# Editing a minibinder against a Spirosomataceae globin

Our target was a globin domain-containing protein from Spirosomataceae. The site lay mostly along its helices, with some adjoining loops, and we approached it with a 71-residue helical minibinder.

Target sequence: MDARQILIIKHSWSYILLQSGQMEQMSALFYKTLFLDFPALKTLFHNDLAAQTRKFTDMMTFLVAHLQFPDELEGEMRALAQRHVAYGVHAVDYDLVGSVLLKTLARLLSERWTLELQTAWQTLYQTLSNAMQYNARQIL

Starting binder: MTEEERRRLRRILREARRRFRQYKREAEESGNYAPFDPEFGIFFGPPFIFAFKAADSDDFEDLVDNFLDLD

Predicted structure:
């Protein structure tokens, strides 16, 4: 990822954070889309949607804040990949979640969702997905 | 971006850090990390949530300053 891509990702996420109610809308769209694509996951969630929305928002905010410090994340990515392998998370699951995230951002940002912004978010997600799958393969 | 918006974003990031530290403590106390707790269901495979441990980073104010470095 280059500095321009990082900047427009930070800008788009900051815009969402500053808009009243948009994080709740983003989370609702994400979960709706996820459960349409993966109905079996629905039984894993409790009725506390506000807590789930806050956790999603916090994790995305922290990820975006770390975009310029990738080396600090690598050790934690290995530990996380090990747990995912132990619980049977597969490479296709990462691709499906990524597609849901991109669809959600496109719907929320609407006319602000440019090709440049889509490419930046797609590059971010693919970079993280590749690192997770690389670390998972090192276990096998 | 206005100075008011900058202060609001700084507050948002600090609140997110406090909640991340709480989420981590809850997982450690229960011993339940399976697959990021059902309440973290979006994490069953998403690589973008790997910042979980960074919430305990001594460099948090640097992260805030970097995030706020917007045009």
């Amino acid at each position: 990822m280059d500095a321009r891509q990082i900047l427009i990702i930070k800008h788009s996420w900051s815009y969402i954070l500053l808009q009243s109610g948009q994080m709740e809308q983003m989370s609702a769209l994400f979960y709706k889309t996820l459960f349409l694509d993966f109905p079996a996951l629905k039984t894993l969630f409790h009725n506390d949607l506000a807590a789930q929305t806050r956790k999603f928002t916090d994790m995305m905010t922290f990820l975006v804040a770390h975009l310029q410090f990738p080396d600090e994340l690598e050790g934690e990515m290995r530990a996380l990949a090990q747990r995912h392998v132990a619980y049977g998370v597969h490479a296709v699951d990462y691709d499906l979640v990524g597609s849901v995230l991109l669809k959600t951002l496109a719907r929320l940002l609407s006319e602000r969702w440019t090709l440049e912004l889509q490419t930046a978010w797609q590059t971010l997600y693919q970079t993280l997905s590749n690192a997770m799958q690389y670390n998972a393969r090192q276990i096998l | 971006m206005t100075e008011e918006e900058r202060r609001r974003l700084r507050r948002i990031l600090r609140e997110a850090r406090r909640r991340f530290r709480q989420y981590k403590r809850e997982a450690e106390e229960s011993g339940n990390y399976a697959p990021f707790d059902p309440e973290f269901g979006i994490f069953f495979g998403p690589p973008f949530i790997f910042a979980f441990k960074a919430a305990d980073s001594d460099d948090f104010e640097d992260l805030v300053d970097n995030f706020l470095d917007l045009d």

Everything here, structures and outcomes alike, came from computation rather than experiment. Each mutant was compared with the parent sequence, meaning the best binder up to that point.

## p.Leu9Ser/p.Ile49Trp

With this first pair, computed binding went down sharply. Leu9, in the binder's first helix, had rested against target Ser14, Leu17 and Leu18, while Ile49 had no consistent partner. Serine may have given up useful hydrophobic contact, but the mutant could not be placed reliably, so we could not apportion blame.

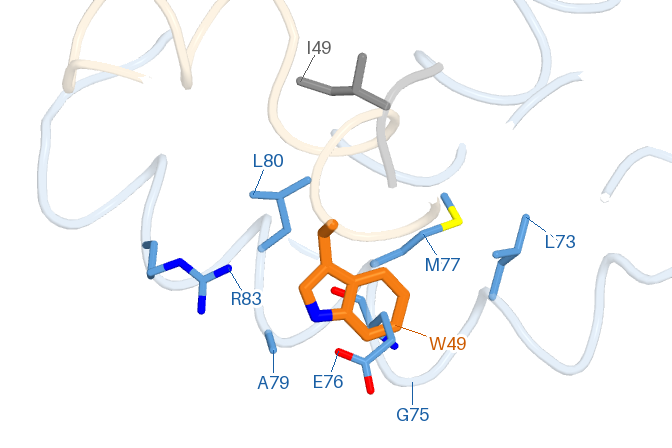
Binder p.Ile49Trp, laid onto the earlier pose near target Glu76, Leu80 and Arg83, with the old side chain gray, the new one orange and target residues blue. Dashes in these pictures mark polar contacts in a single prediction; the discussion ignores those that don't recur across predictions.

## p.Leu70Met

This single edit improved the modelled interface. Near the binder's tail, leucine had touched target Lys10 and His11. Methionine kept both, reached Ser14 and added a backbone hydrogen bond to His11, perhaps because its unbranched chain settled more easily. This became the parent sequence.

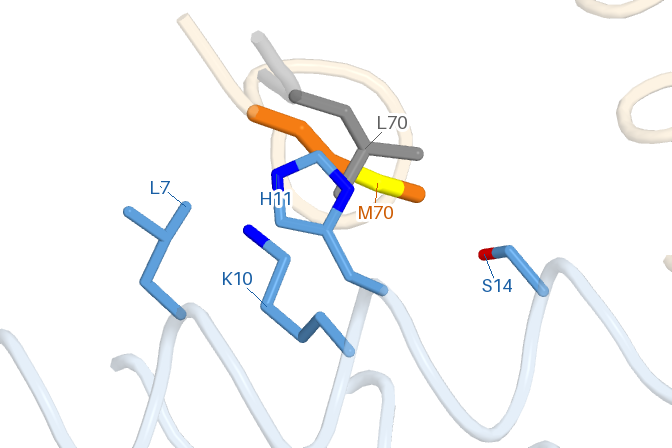
Binder p.Leu70Met with target Leu7, Lys10, His11 and Ser14.

## p.Phe40Thr/p.Met70Pro

Here the modelled interface deteriorated badly. Binder position 40 traded target Gln52 for Leu44. Pro70 only grazed target Leu7 and His11, and the backbone hydrogen bond disappeared. A rigid proline plausibly undid the tail's fit, though the threonine may have contributed.

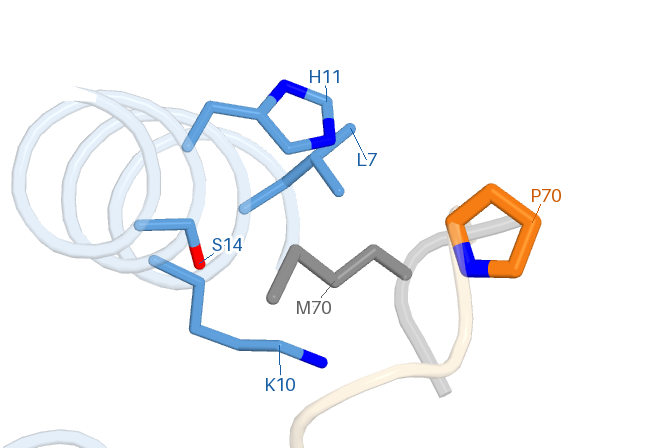
Binder p.Met70Pro with target Leu7, Lys10, His11 and Ser14.

## p.Glu5Tyr/p.Ala54His

Computed binding fell steeply for this mutant. Binder Glu5 had lain against target Leu18, and Ala54, in the third helix, had brushed His66. Histidine might have been too bulky there, but without a trustworthy pose that remained a guess.

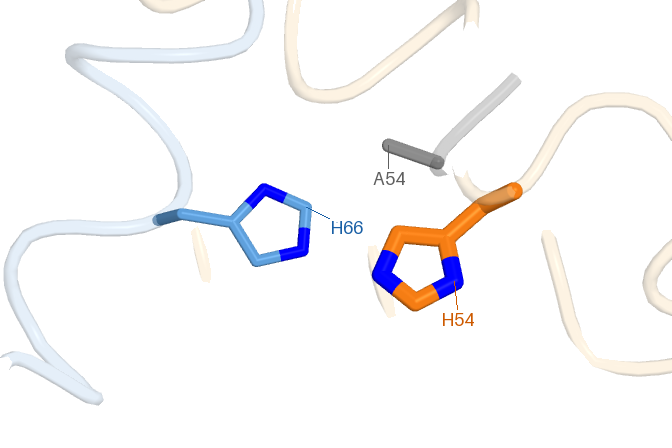
Binder p.Ala54His, laid onto the earlier pose beside target His66.

## p.Arg8Lys/p.Phe20Met

These two left computed binding essentially unchanged. Both were conservative edits in the first helix: lysine kept arginine's hydrogen bond to the backbone of target Leu18, and methionine met Asp58, Met59 and Phe62 as phenylalanine had. We kept the parent sequence.

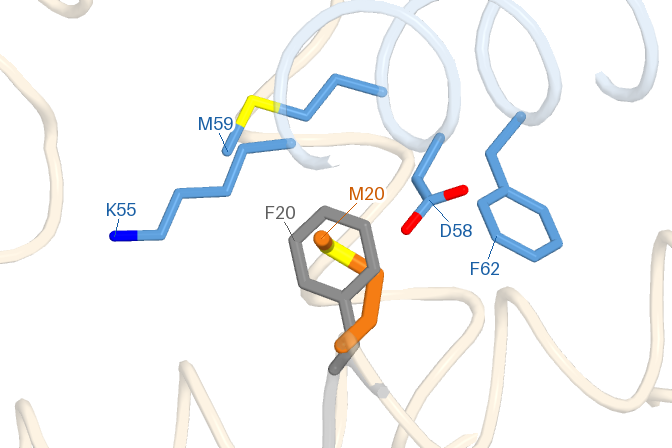
Binder p.Phe20Met with target Lys55, Asp58, Met59 and Phe62.

## p.Leu13Phe/p.Lys53Arg

Computed binding went up with this pair. Binder Leu13 had touched target Thr61, and the larger ring also covered Phe62 and Ala65. Arg53, meanwhile, lost lysine's salt bridge to target Glu76 and sat near the like-charged Arg83. That made the ring the likelier contributor, though it was not tested alone. Both edits were carried forward.

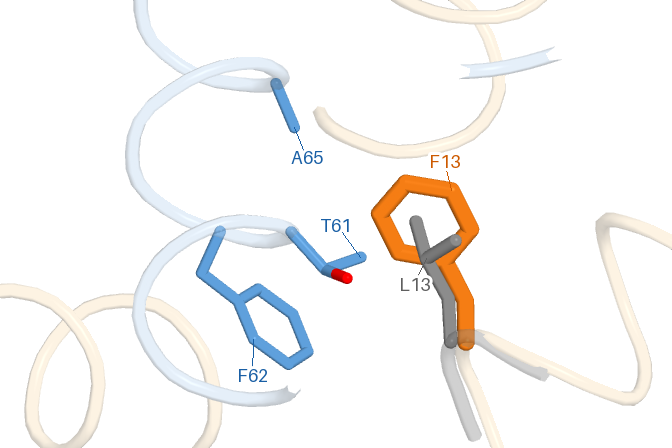
Binder p.Leu13Phe with target Thr61, Phe62 and Ala65.

## p.Tyr23Ser/p.Phe36Met

The modelled interface deteriorated when these were combined. Binder Tyr23 had lain against target Lys55 and hydrogen-bonded to Asp58, and serine held neither. Phe36 had met target Gln52, Lys55 and Phe56, whereas methionine only skimmed Lys55 and Met59. The binder shifted, perhaps for want of these two rings.

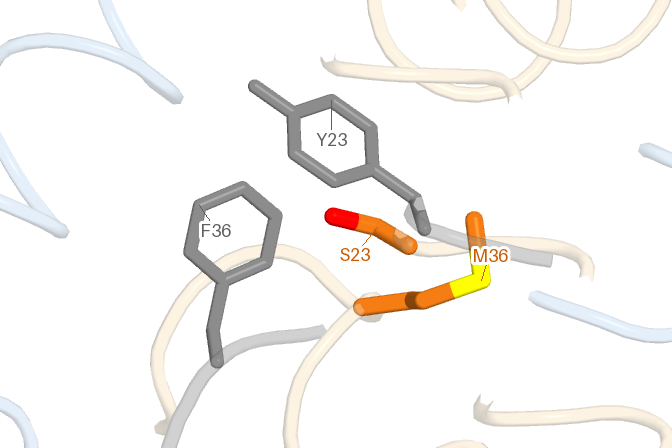
Binder p.Tyr23Ser/p.Phe36Met, with the old binder laid onto the new pose and no target residue close enough to draw.

## p.Glu26Ile/p.Asp37Glu/p.Leu63Ala

This triple sent computed binding down. Asp37, in the binder's second helix, had hydrogen-bonded to target His46, Asn47 and Gln52; the longer glutamate merely touched His46. Ala63 kept target His66 but lost Phe62 and Ala65, and position 26 gave up a faint contact with Lys55. Either lost hydrogen bonds or lost packing could have been responsible.

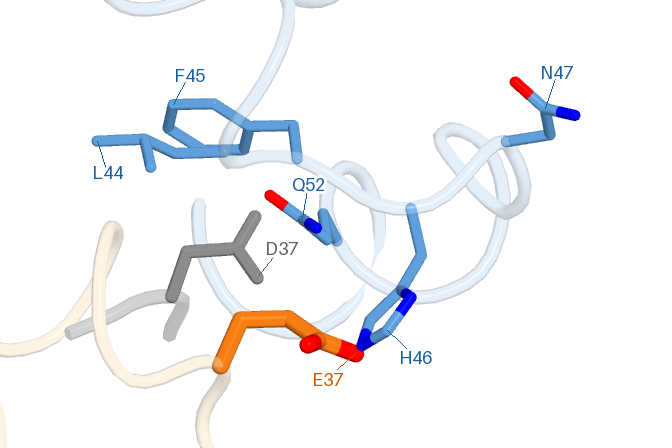
Binder p.Asp37Glu with target Phe45, His46, Asn47 and Gln52.

## p.Phe13Leu/p.Phe40Met/p.Phe48Ile

The modelled interface came out about level. Binder Leu13 retreated to target Thr61, Met40 exchanged Leu34 and Phe45 for Gln52 and a backbone hydrogen bond to Tyr31, and Ile48 kept Met59 while swapping Lys55 for Leu80. The pose moved, and new contacts may have offset the losses. Nothing was retained.

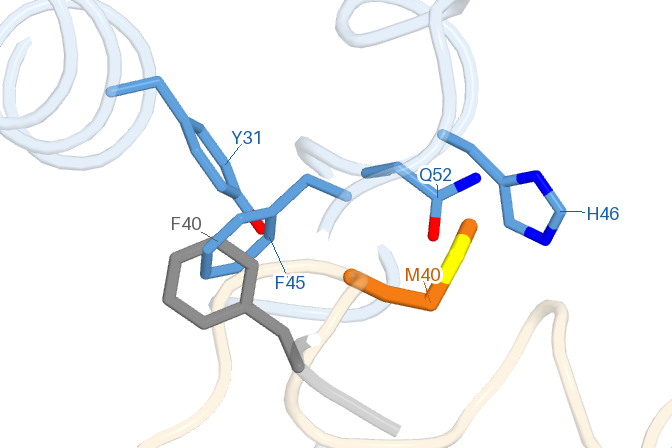
Binder p.Phe40Met with target Tyr31, Phe45, His46 and Gln52, the old binder laid onto the new pose.

## p.Phe36Met/p.Glu39Gln

Computed binding hardly moved. Binder Met36 kept only target Gln52, and Gln39 lost glutamate's contact with Leu44, so those lost contacts seemed dispensable. We kept the parent sequence, and now suspected p.Tyr23Ser in the earlier decline that also involved Met36.

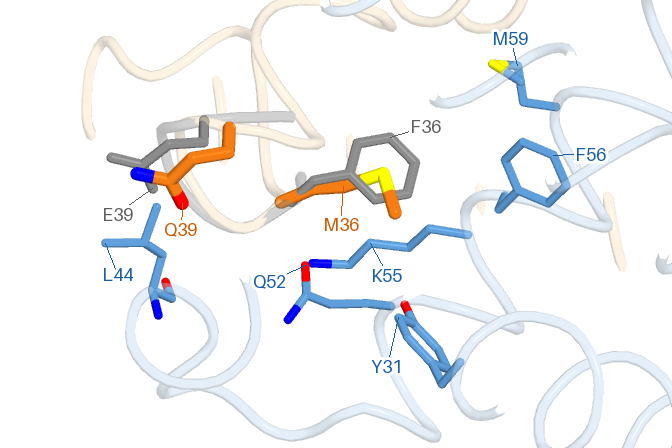
Binder p.Phe36Met/p.Glu39Gln with target Leu44, Gln52, Lys55 and Phe56.

## p.Tyr23Glu/p.Ala55Gly/p.Asp69Ile

Together these made the modelled interface deteriorate severely. Binder Glu23 lost target Asp58, which a negative charge would tend to repel, and scarcely reached Lys55. Gly55 lost alanine's contact with target Phe62 and may have loosened the binder's third helix. Ile69 gained a backbone hydrogen bond to target Lys10, and the whole pose shifted.

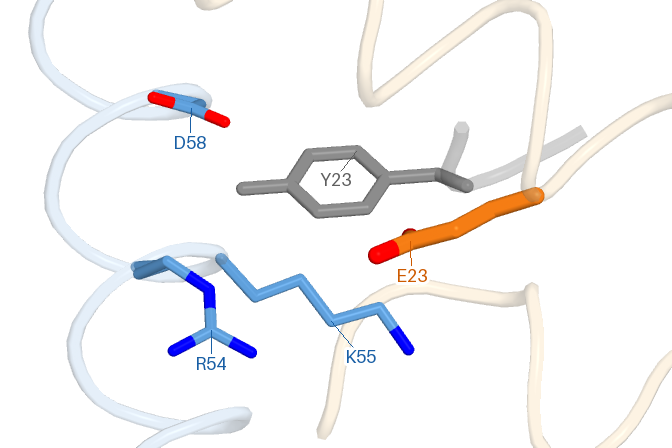
Binder p.Tyr23Glu with target Arg54, Lys55 and Asp58.

## p.Phe20Met/p.Pro38Asp/p.Ile49Glu

With these three, the modelled interface improved. Binder Met20 again preserved the old contacts, and Asp38 reached target Leu44 where proline had no steady partner. Glu49 kept isoleucine's contact with target Leu80 while adding a salt bridge to Arg83 and a hydrogen bond to His84. That charge pairing was the most attractive explanation, although no mutant isolated it. All three joined the parent sequence.

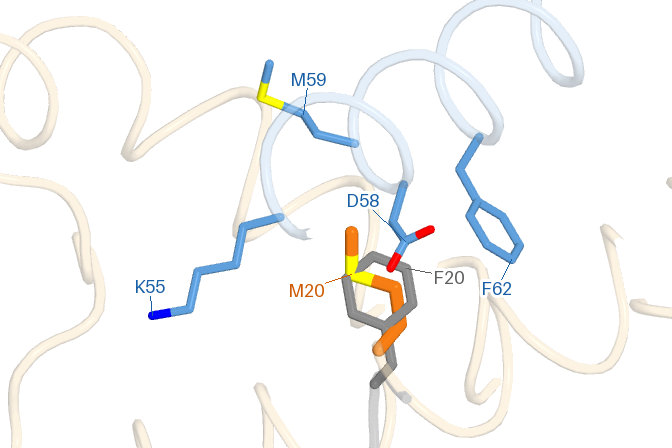
Binder p.Phe20Met with target Lys55, Asp58, Met59 and Phe62.

## p.Ile12Thr/p.Phe36Tyr/p.Ala55Asp

Down went computed binding with this set. Binder Thr12 still met target Leu17, but Tyr36 lost Gln52, Asp55 lost Phe62, and the pose changed. A carboxylate is a poor partner for an aromatic face, so position 55 was a reasonable suspect.

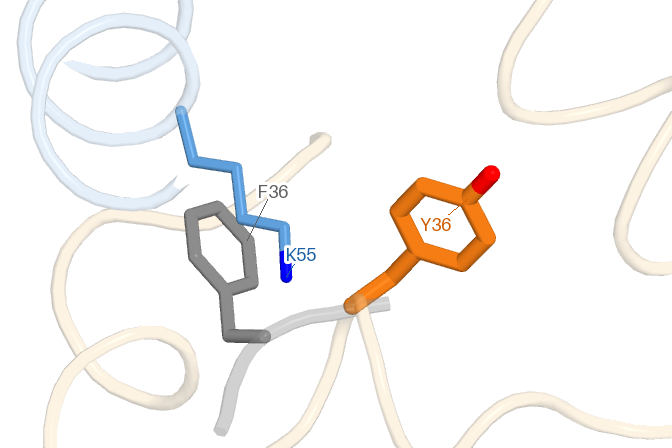
Binder p.Phe36Tyr with target Lys55, the old binder laid onto the new pose.

## p.Ile42Pro/p.Pro47Phe

For this mutant, computed binding went up. Early in the binder's third helix, Pro47 had faced target Met59, Leu63, Met77 and Met132. Phenylalanine kept them all and reached Leu128, plausibly filling this hydrophobic pocket better. In the preceding loop, Pro42 kept target Val89 and exchanged His90 and Val92 for Leu44 and Ala86. Either edit could have helped, and both were adopted.

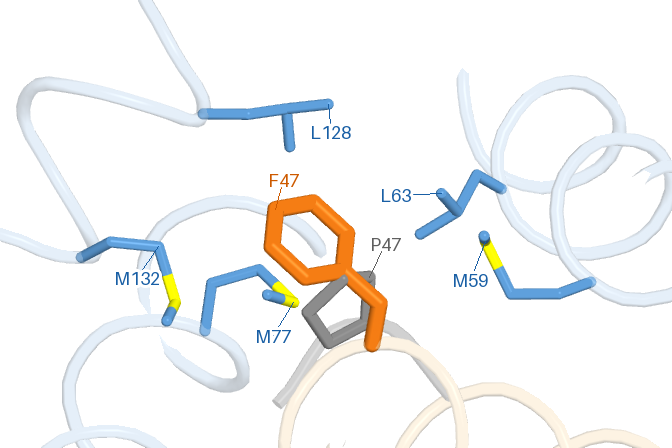
Binder p.Pro47Phe with target Met59, Leu63, Met77, Leu128 and Met132.

## p.Phe48Trp/p.Phe67Ala

A large drop in computed binding followed these edits. Binder Trp48 still met target Lys55 and Met59. Ala67, in the fourth helix, kept Ala65 and the backbone hydrogen bond to Lys10, but lost the ring's packing against Lys10 and Val64. That loss was a plausible cause, though tryptophan may also have crowded its neighbors, since binder Met20 and Tyr23 lost contacts.

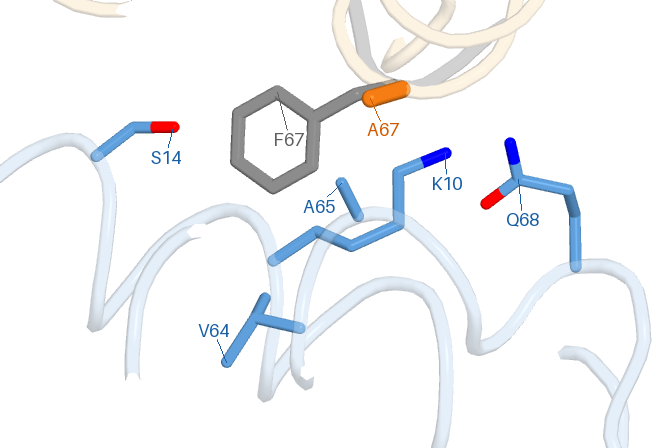
Binder p.Phe67Ala with target Lys10, Ser14, Val64, Ala65 and Gln68.

## p.Tyr23Trp

The modelled interface held steady. Binder Trp23 stayed against target Lys55 but lost the hydrogen bond to Asp58. Recalling the serine and glutamate mutants, we inferred that a ring mattered more here than a hydroxyl. The parent sequence stood.

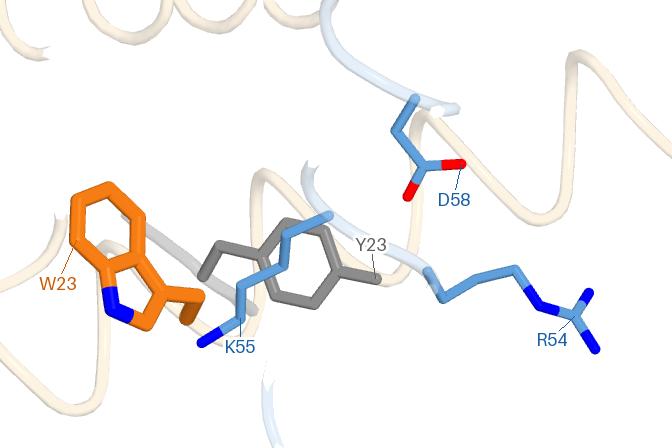
Binder p.Tyr23Trp with target Arg54, Lys55 and Asp58.

## The resulting binder

The best design carried p.Leu13Phe/p.Phe20Met/p.Pro38Asp/p.Ile42Pro/p.Pro47Phe/p.Ile49Glu/p.Lys53Arg/p.Leu70Met. Its computed binding was far above the starting binder's, and its interface was predicted with confidence.

Final binder: MTEEERRRLRRIFREARRRMRQYKREAEESGNYAPFDDEFGPFFGPFFEFAFRAADSDDFEDLVDNFLDMD

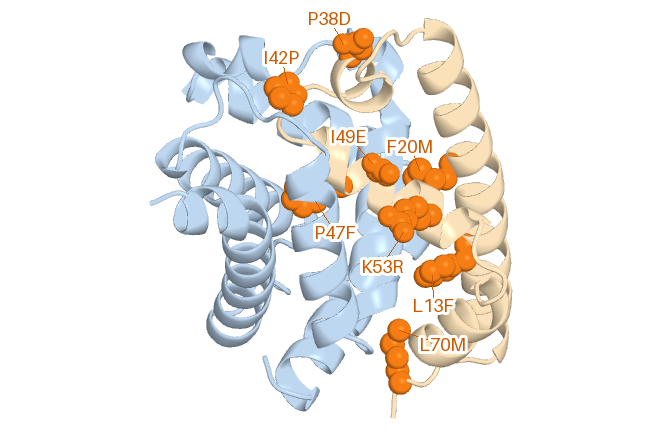
The whole final complex, with the target pale blue, the binder pale orange and side chains that differ from the start as orange spheres.

## What this target wanted

So what did the predictions favor? At the center, they favored large hydrophobic side chains: binder Phe47 among target Met59, Leu63, Met77, Leu128 and Met132, flanked by the never-edited Phe43, Phe44 and Phe50. Around target Phe62, they favored phenylalanine or methionine at binder position 20 and a small alanine at 55. Nearby Phe13 came with a gain, though leucine was tolerated in one combination.

At the edges, they favored binder Glu49 beside target Arg83 and His84, an aromatic at 23 against target Lys55, and Phe67 and Met70 near target Lys10. Binder Leu9 and Leu63 supplied further hydrophobic contact. Only Met70 earned its gain in isolation.

The edits to avoid, with the caution that each came in company, were those that shrank binder positions 9, 23, 63 or 67, added bulk at 54, put an acid at 23 or 55, removed the side chain at 55, or placed proline at 70.